Q: The target is the cholesterol transport system auxiliary component from Methylococcus.

Target sequence: MMRRLSWTLMLSLATSACSLLPERPPQPALHDFGAAGAAAPAPWSSVDVDAPEWLRNDRLQYRLLYAKPTELRSYTLDRWIAPPSELLEQRLKAGRSANGYRLHIELQAFEQVFERPGSSHVMIRLRAETPADTETFQFDQPTASPDAAGAVQAFAQAVDRAVAQLRAWRPAN

Starting minibinder: DEEDDFSSPEKERLKREIKKYLRQMLEKLQKAFFKLKKASEKGGSGALQSLVEAISRKLSMLEIMYDEMMAAIDKA

This is the structural model for those sequences.
Amino acid sequence: MMRRLSWTLMLSLATSACSLLPERPPQPALHDFGAAGAAAPAPWSSVDVDAPEWLRNDRLQYRLLYAKPTELRSYTLDRWIAPPSELLEQRLKAGRSANGYRLHIELQAFEQVFERPGSSHVMIRLRAETPADTETFQFDQPTASPDAAGAVQAFAQAVDRAVAQLRAWRPAN
Amino acid sequence: DEEDDFSSPEKERLKREIKKYLRQMLEKLQKAFFKLKKASEKGGSGALQSLVEAISRKLSMLEIMYDEMMAAIDKA
Repeated sequence: MMRRLSWTLMLSLATSACSLLPERPPQPALHDFGAAGAAAPAPWSSVDVDAPEWLRNDRLQYRLLYAKPTELRSYTLDRWIAPPSELLEQRLKAGRSANGYRLHIELQAFEQVFERPGSSHVMIRLRAETPADTETFQFDQPTASPDAAGAVQAFAQAVDRAVAQLRAWRPAN
Repeated sequence: DEEDDFSSPEKERLKREIKKYLRQMLEKLQKAFFKLKKASEKGGSGALQSLVEAISRKLSMLEIMYDEMMAAIDKA
């Protein structure tokens, strides 16, 4: 009698634990850079943004410098709605001018960096190219909170700074 | 002082078991959260969605702490 009751309780606990598991893959929150700020016409007439394979995905990526500085991780609960290179490209296309130069962007880094527990910034590194000139830019933006939401807000600010810098950039003729 | 209490193979087994347990706990919390989030989307309440967003932020911080613990266990 007690052995059968004990097995029934174990089976009930096991079925209860299984009922807590979702039947589908997790559905993360999807992010973009938010509404664009006011923009003057850009000095370029065309733009394309390329990226290495590890950045051509929708992952919100981070690195813990104090723990595993060579390991790139991503949040489980948060994703970009499209790869950051595509989001940046759409942002840069929005202000194109008919008589501008051709702009090529190679995205080199797009990650949140934790310097220590509870402290992070986001980092965007890109190389800008025209037929006549090339220059590398880096944008670091502290996060207001050391989490995915803080990273998304800081990335939006860093992208705005990047767009402004690219608009102000005077490549050689 | 107690450097030789565990043999190297036994210590590595313990590390693997602790890491497995912590991973399973985090995954269960994340899956439970996704179930809650899905249910809250059917209700459509703005207050409930704000609560779900707050819980999501706490879970993303927990995922960072989990990665810190994994690195600490690897170094032990």

A: All structures and binding outcomes here come from prediction, not measurement.

Q: Does the binder variant L59→E plus S60→Q weaken or strengthen association with the target?

A: It greatly weakens the predicted association. Originally, L59 rests against target L77, while S60 contacts target Y75 and hydrogen-bonds to the A148 backbone. The variant has no reliable placement. Charge beside a leucine or crowding at position 60 could be responsible.

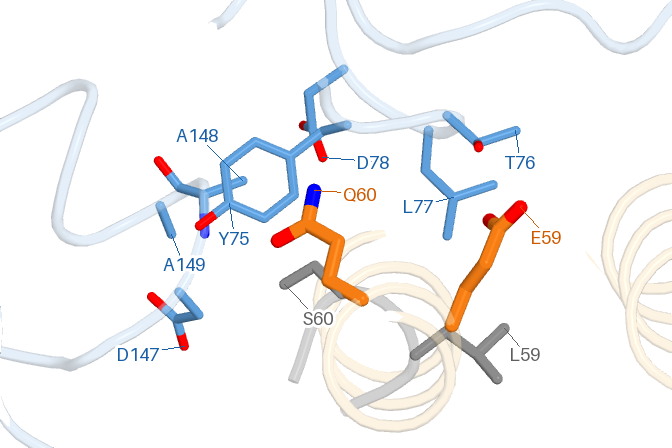
L59→E and S60→Q overlaid on the earlier pose near target Y75, L77 and A148, with old side chains gray, new ones orange and target residues blue. These views use one predicted model apiece and draw its polar contacts as dashes; a bond that most other predictions lack is treated as absent in the text.

Q: Is S60→I with M61→T harmful or helpful to the complex?

A: Very harmful, in the prediction. No convincing pose remains to show S60's contacts or M61's packing against target D147. Both variants replacing S60 fare badly, suggesting a need for its small hydroxyl side chain, though neither isolates it.

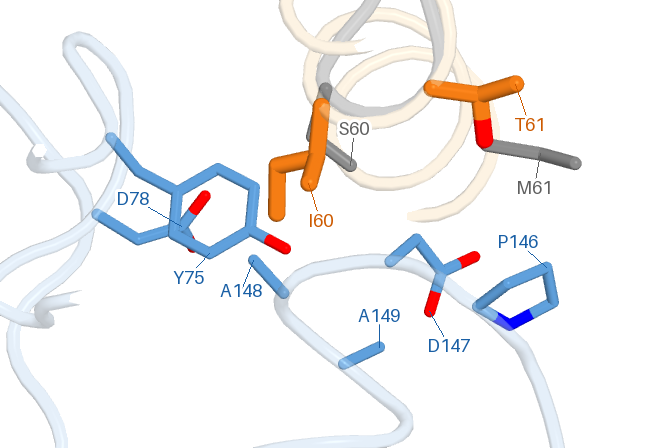
S60→I and M61→T overlaid on the earlier pose near target Y75, D147 and A148.

Q: How would you tag S56→R with D67→W: better, worse or tie?

A: Better, as modelled, and it becomes the template. On the binder's second helix, S56 only grazes target L77, whereas R56 lies against A29 and L77 and forms a salt bridge with D78. W67 gives up aspartate's hydrogen bond to target Y62 and salt bridge with R73, packing against that arginine instead. Either mutation could supply the gain.

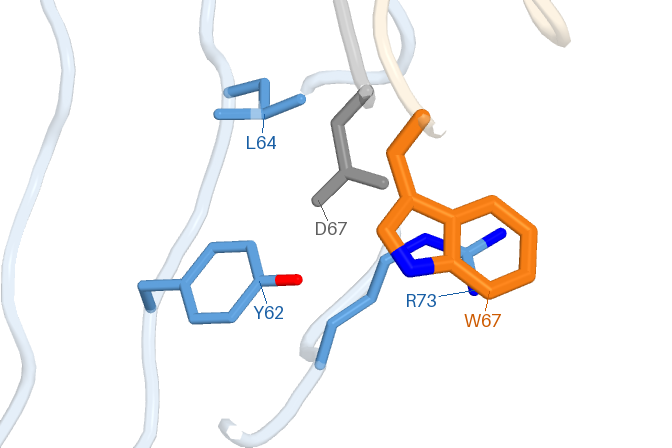
D67→W beside target Y62, L64 and R73.

Q: Does K38→A weaken or strengthen association?

A: It strengthens predicted association and joins the template. K38, on the binder's first helix, just brushes target R24, and alanine makes no lasting contact. Removing repulsion between positive charges probably explains the benefit.

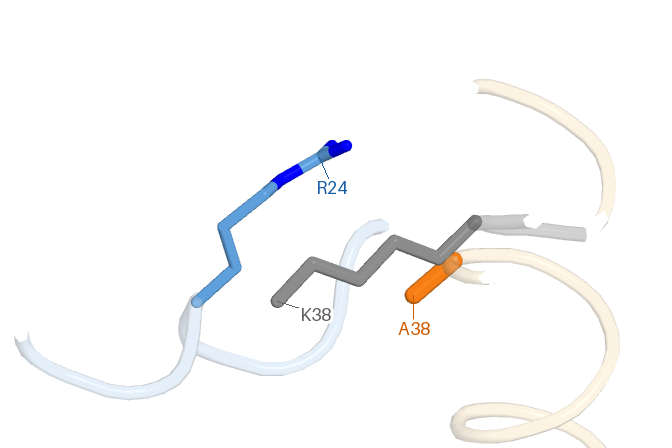
K38→A beside target R24.

Q: Is E63→R with I64→A harmful or helpful?

A: The prediction finds it very harmful. In the template, E63 hydrogen-bonds to the side chain and backbone of target T76, and I64 nestles among target Y62, Y75 and F114. The variant cannot be placed confidently. Arginine lacks glutamate's acceptor oxygens and alanine offers those rings little surface, so both may contribute.

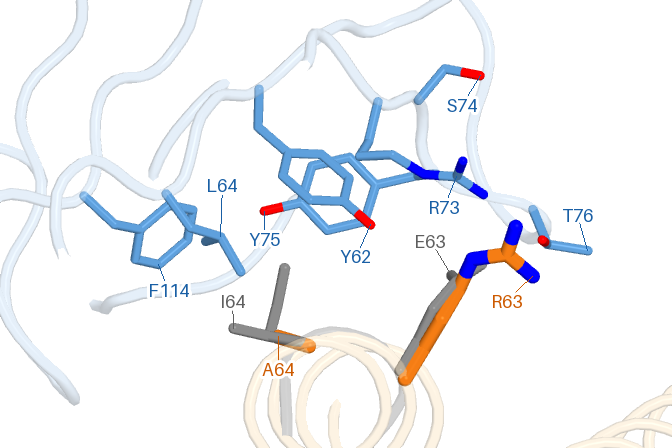
E63→R and I64→A overlaid on the earlier pose near target Y62, Y75, T76 and F114.

Q: Better, worse or tie for Q30→G with F34→L?

A: Far worse, as computed. Glycine loses Q30's contact with target T76. F34 spans target P26, Q27 and L77, but leucine reaches only P26, and binder K37 also loses its hydrogen bond to the Q27 backbone. Reduced packing is a likely cause, and glycine may destabilize the helix.

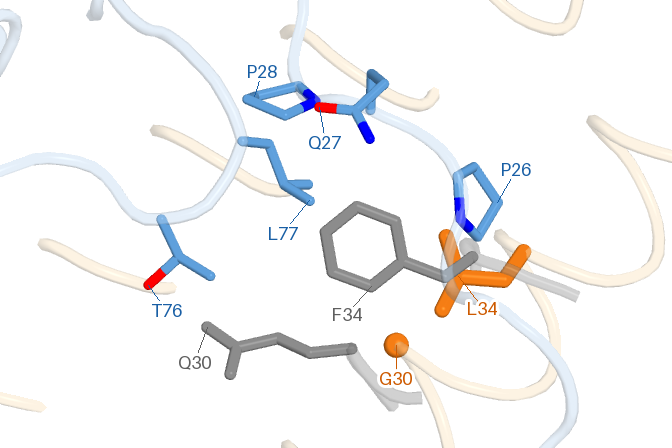
Q30→G and F34→L near target P26, Q27, T76 and L77.

Q: Does K37→R with E68→R weaken or strengthen association?

A: It is predicted to weaken it sharply. Template K37 bonds to the target's Q27 backbone, while E68 touches and hydrogen-bonds to target Y66. No dependable pose emerges for the variant. Reversing the charge at 68 is the more drastic change, but its effect is not isolated.

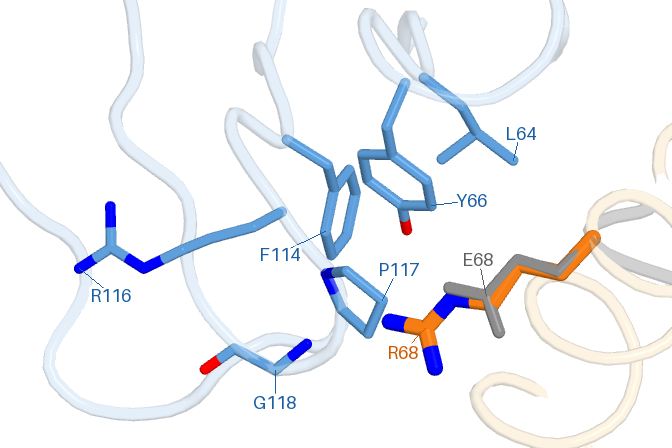
E68→R overlaid on the earlier pose near target Y66, R116 and P117.

Q: Is I64→M with A71→V harmful or helpful?

A: Strongly harmful in the model. I64 normally meets the target's aromatic cluster and A71 sits against target A67, but the variant's placement is uncertain. Flexible methionine may fit the cluster poorly, or valine may crowd the target loop.

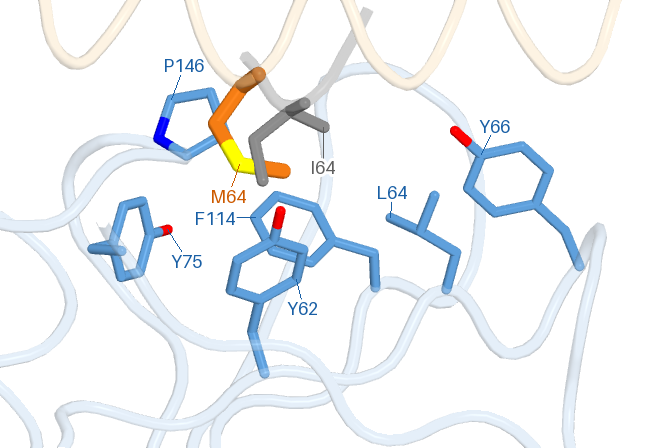
I64→M among target Y62, Y75 and F114.

Q: Which tag fits F34→H with M61→F: better, worse or tie?

A: Worse, by a large predicted margin. With no trustworthy pose, the new contacts are unknown. Polar histidine may be a poor substitute against target P26 and L77, or a rigid phenylalanine may not fit where M61 meets target D147.

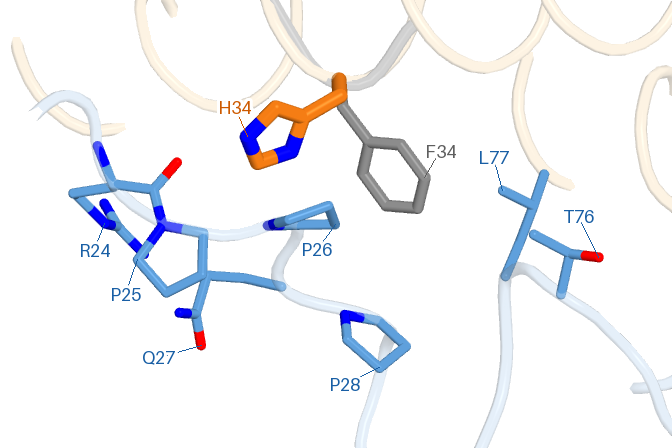
F34→H overlaid on the earlier pose near target P26, Q27 and L77.

Q: Does F34→E alone weaken or strengthen association?

A: It weakens the modelled association. Glutamate keeps contact with target P26, adding a salt bridge to R24 and a hydrogen bond to the Q27 backbone, but no longer reaches L77. These polar gains apparently cannot repay the loss of aromatic packing.

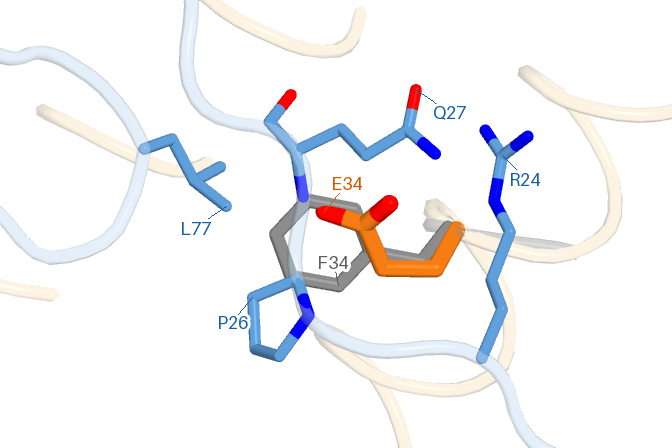
F34→E near target R24, P26, Q27 and L77, with the old binder overlaid on the new pose.

Q: Is M61→R with I64→V harmful or helpful?

A: Helpful, by prediction, and both enter the template. Binder position 61 moves its contact from target D147 to P146, while V64 retains target Y62, Y75 and F114. Binder S60 switches its hydrogen bond from target D78 back to the A148 backbone. Valine preserves isoleucine's branching near the backbone, which may suit the cluster, but the contacts do not reveal which mutation helps.

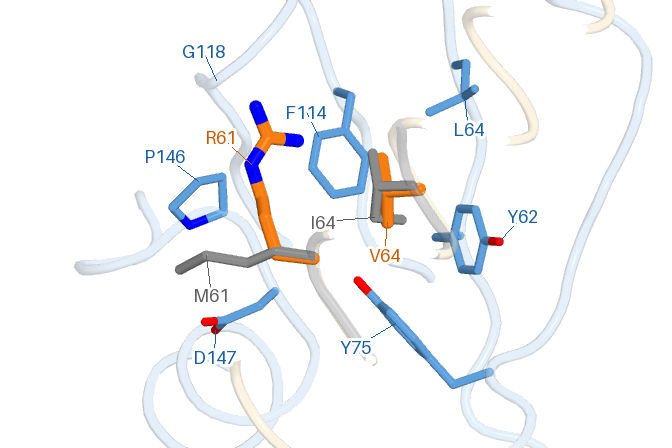
M61→R and I64→V near target Y62, Y75, F114 and P146, with the old binder overlaid on the new pose.

Q: Better, worse or tie for K28→R?

A: A predicted tie, so the template keeps K28. Neither side chain touches the target consistently, and the charge is unchanged. A new contact between binder E68 and target P117 brings no clear advantage.

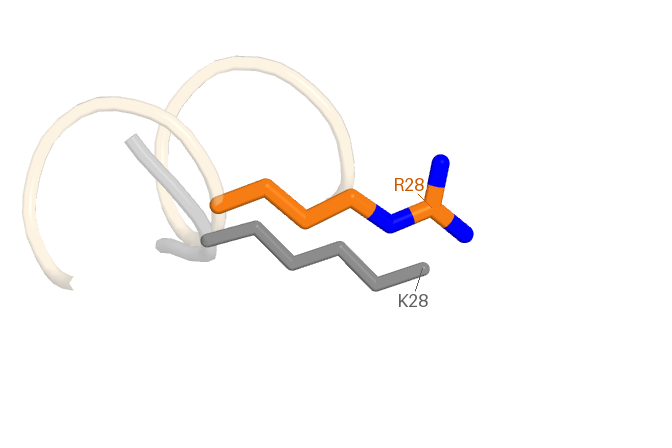
K28→R, with no target residue near enough to draw.

Q: Does F34→L with L59→V weaken or strengthen association?

A: It is expected to weaken it. L34 keeps target P26 and L77 but loses Q27 and T76, which F34 reaches in this template. V59 still meets target L77, though binder R56 no longer does. The smaller side chains probably cover this surface less fully.

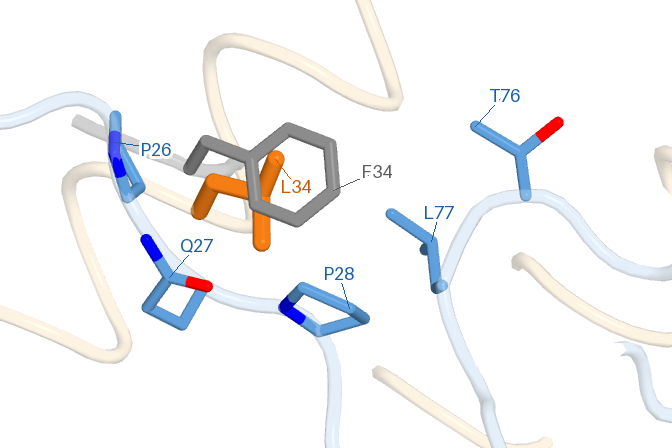
F34→L near target P26, Q27, T76 and L77.

Q: Is R16→A with R57→S harmful or helpful?

A: Neither; the prediction is roughly neutral and the template stays. Binder position 16 has no persistent target contact either way. Position 57 trades packing against target A149 for a hydrogen bond to D147, possibly an even exchange, while binder F34 loses touch with target T76.

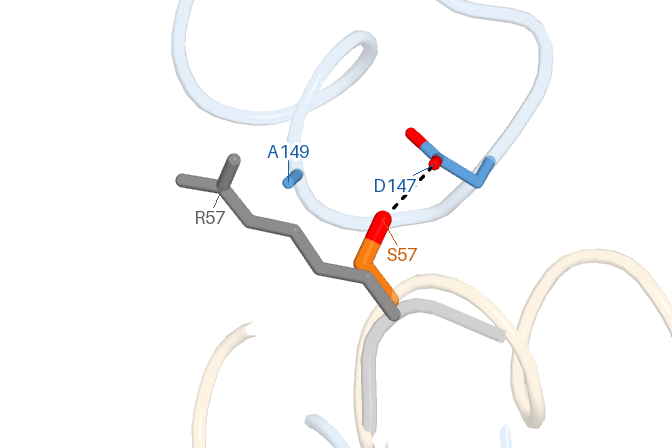
R57→S beside target D147 and A149.

Q: Is Q30→Y with F33→L better, worse or a tie?

A: Worse, as predicted. Y30 retains glutamine's contacts with target T76 and L77, but L33 only skims L77, where F33 packs. The pose shifts, and binder F34 loses target Q27, T76 and L77. Changing the bulk of its neighbors seems to unseat that ring.

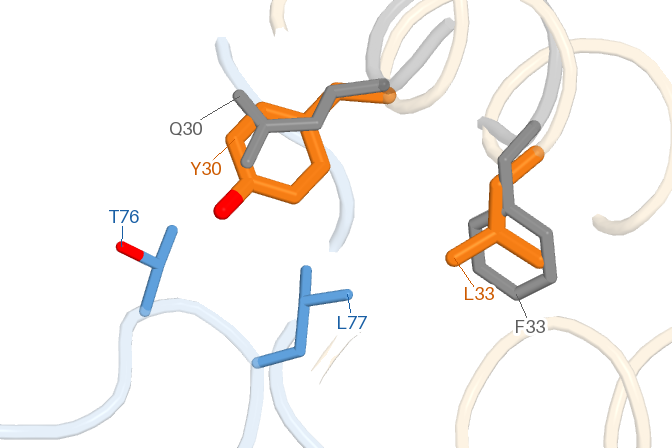
Q30→Y and F33→L near target T76 and L77, with the old binder overlaid on the new pose.

Q: Which design is best overall?

A: The template carrying K38→A, S56→R, M61→R, I64→V and D67→W. It is predicted to be far better than the start, with a confidently modelled interface.

Final sequence: DEEDDFSSPEKERLKREIKKYLRQMLEKLQKAFFKLKAASEKGGSGALQSLVEAIRRKLSRLEVMYWEMMAAIDKA

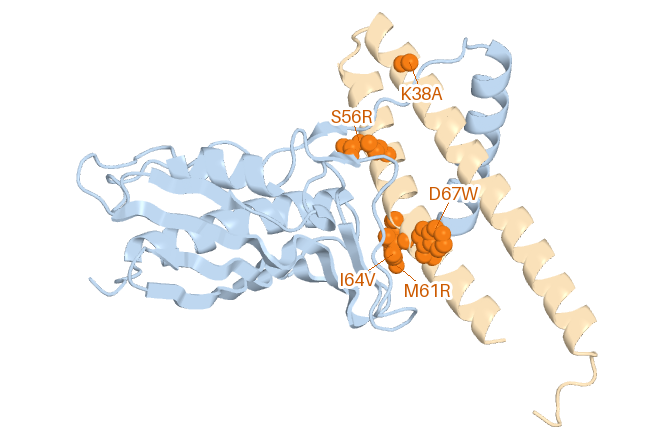
The final complex, with the target pale blue, the binder pale orange and side chains differing from the start as orange spheres.

Q: What does this target want from a binder?

A: The predictions favor hydrophobic cover for target L77 from binder F33, F34 and L59, with F34's ring also reaching the target's P26–Q27 loop. They favor valine or isoleucine at binder position 64 against target Y62, Y75 and F114.

Around these patches, the preferred design pairs binder K37 with target Q27, small S60 with target A148, E63 with target T76, and E68 with target Y66 through hydrogen bonds. Salt bridges link binder R56 to target D78 and binder D74 to target K68. Binder R61 and W67 rest against target P146 and R73, respectively.

The predictions argue against a positive charge at binder position 38, near target R24, and against shrinking F34 or making it polar. Enlarging S60 or reversing the charge of E63 or E68 also looks risky, though, like most of these preferences, that rests on paired mutations.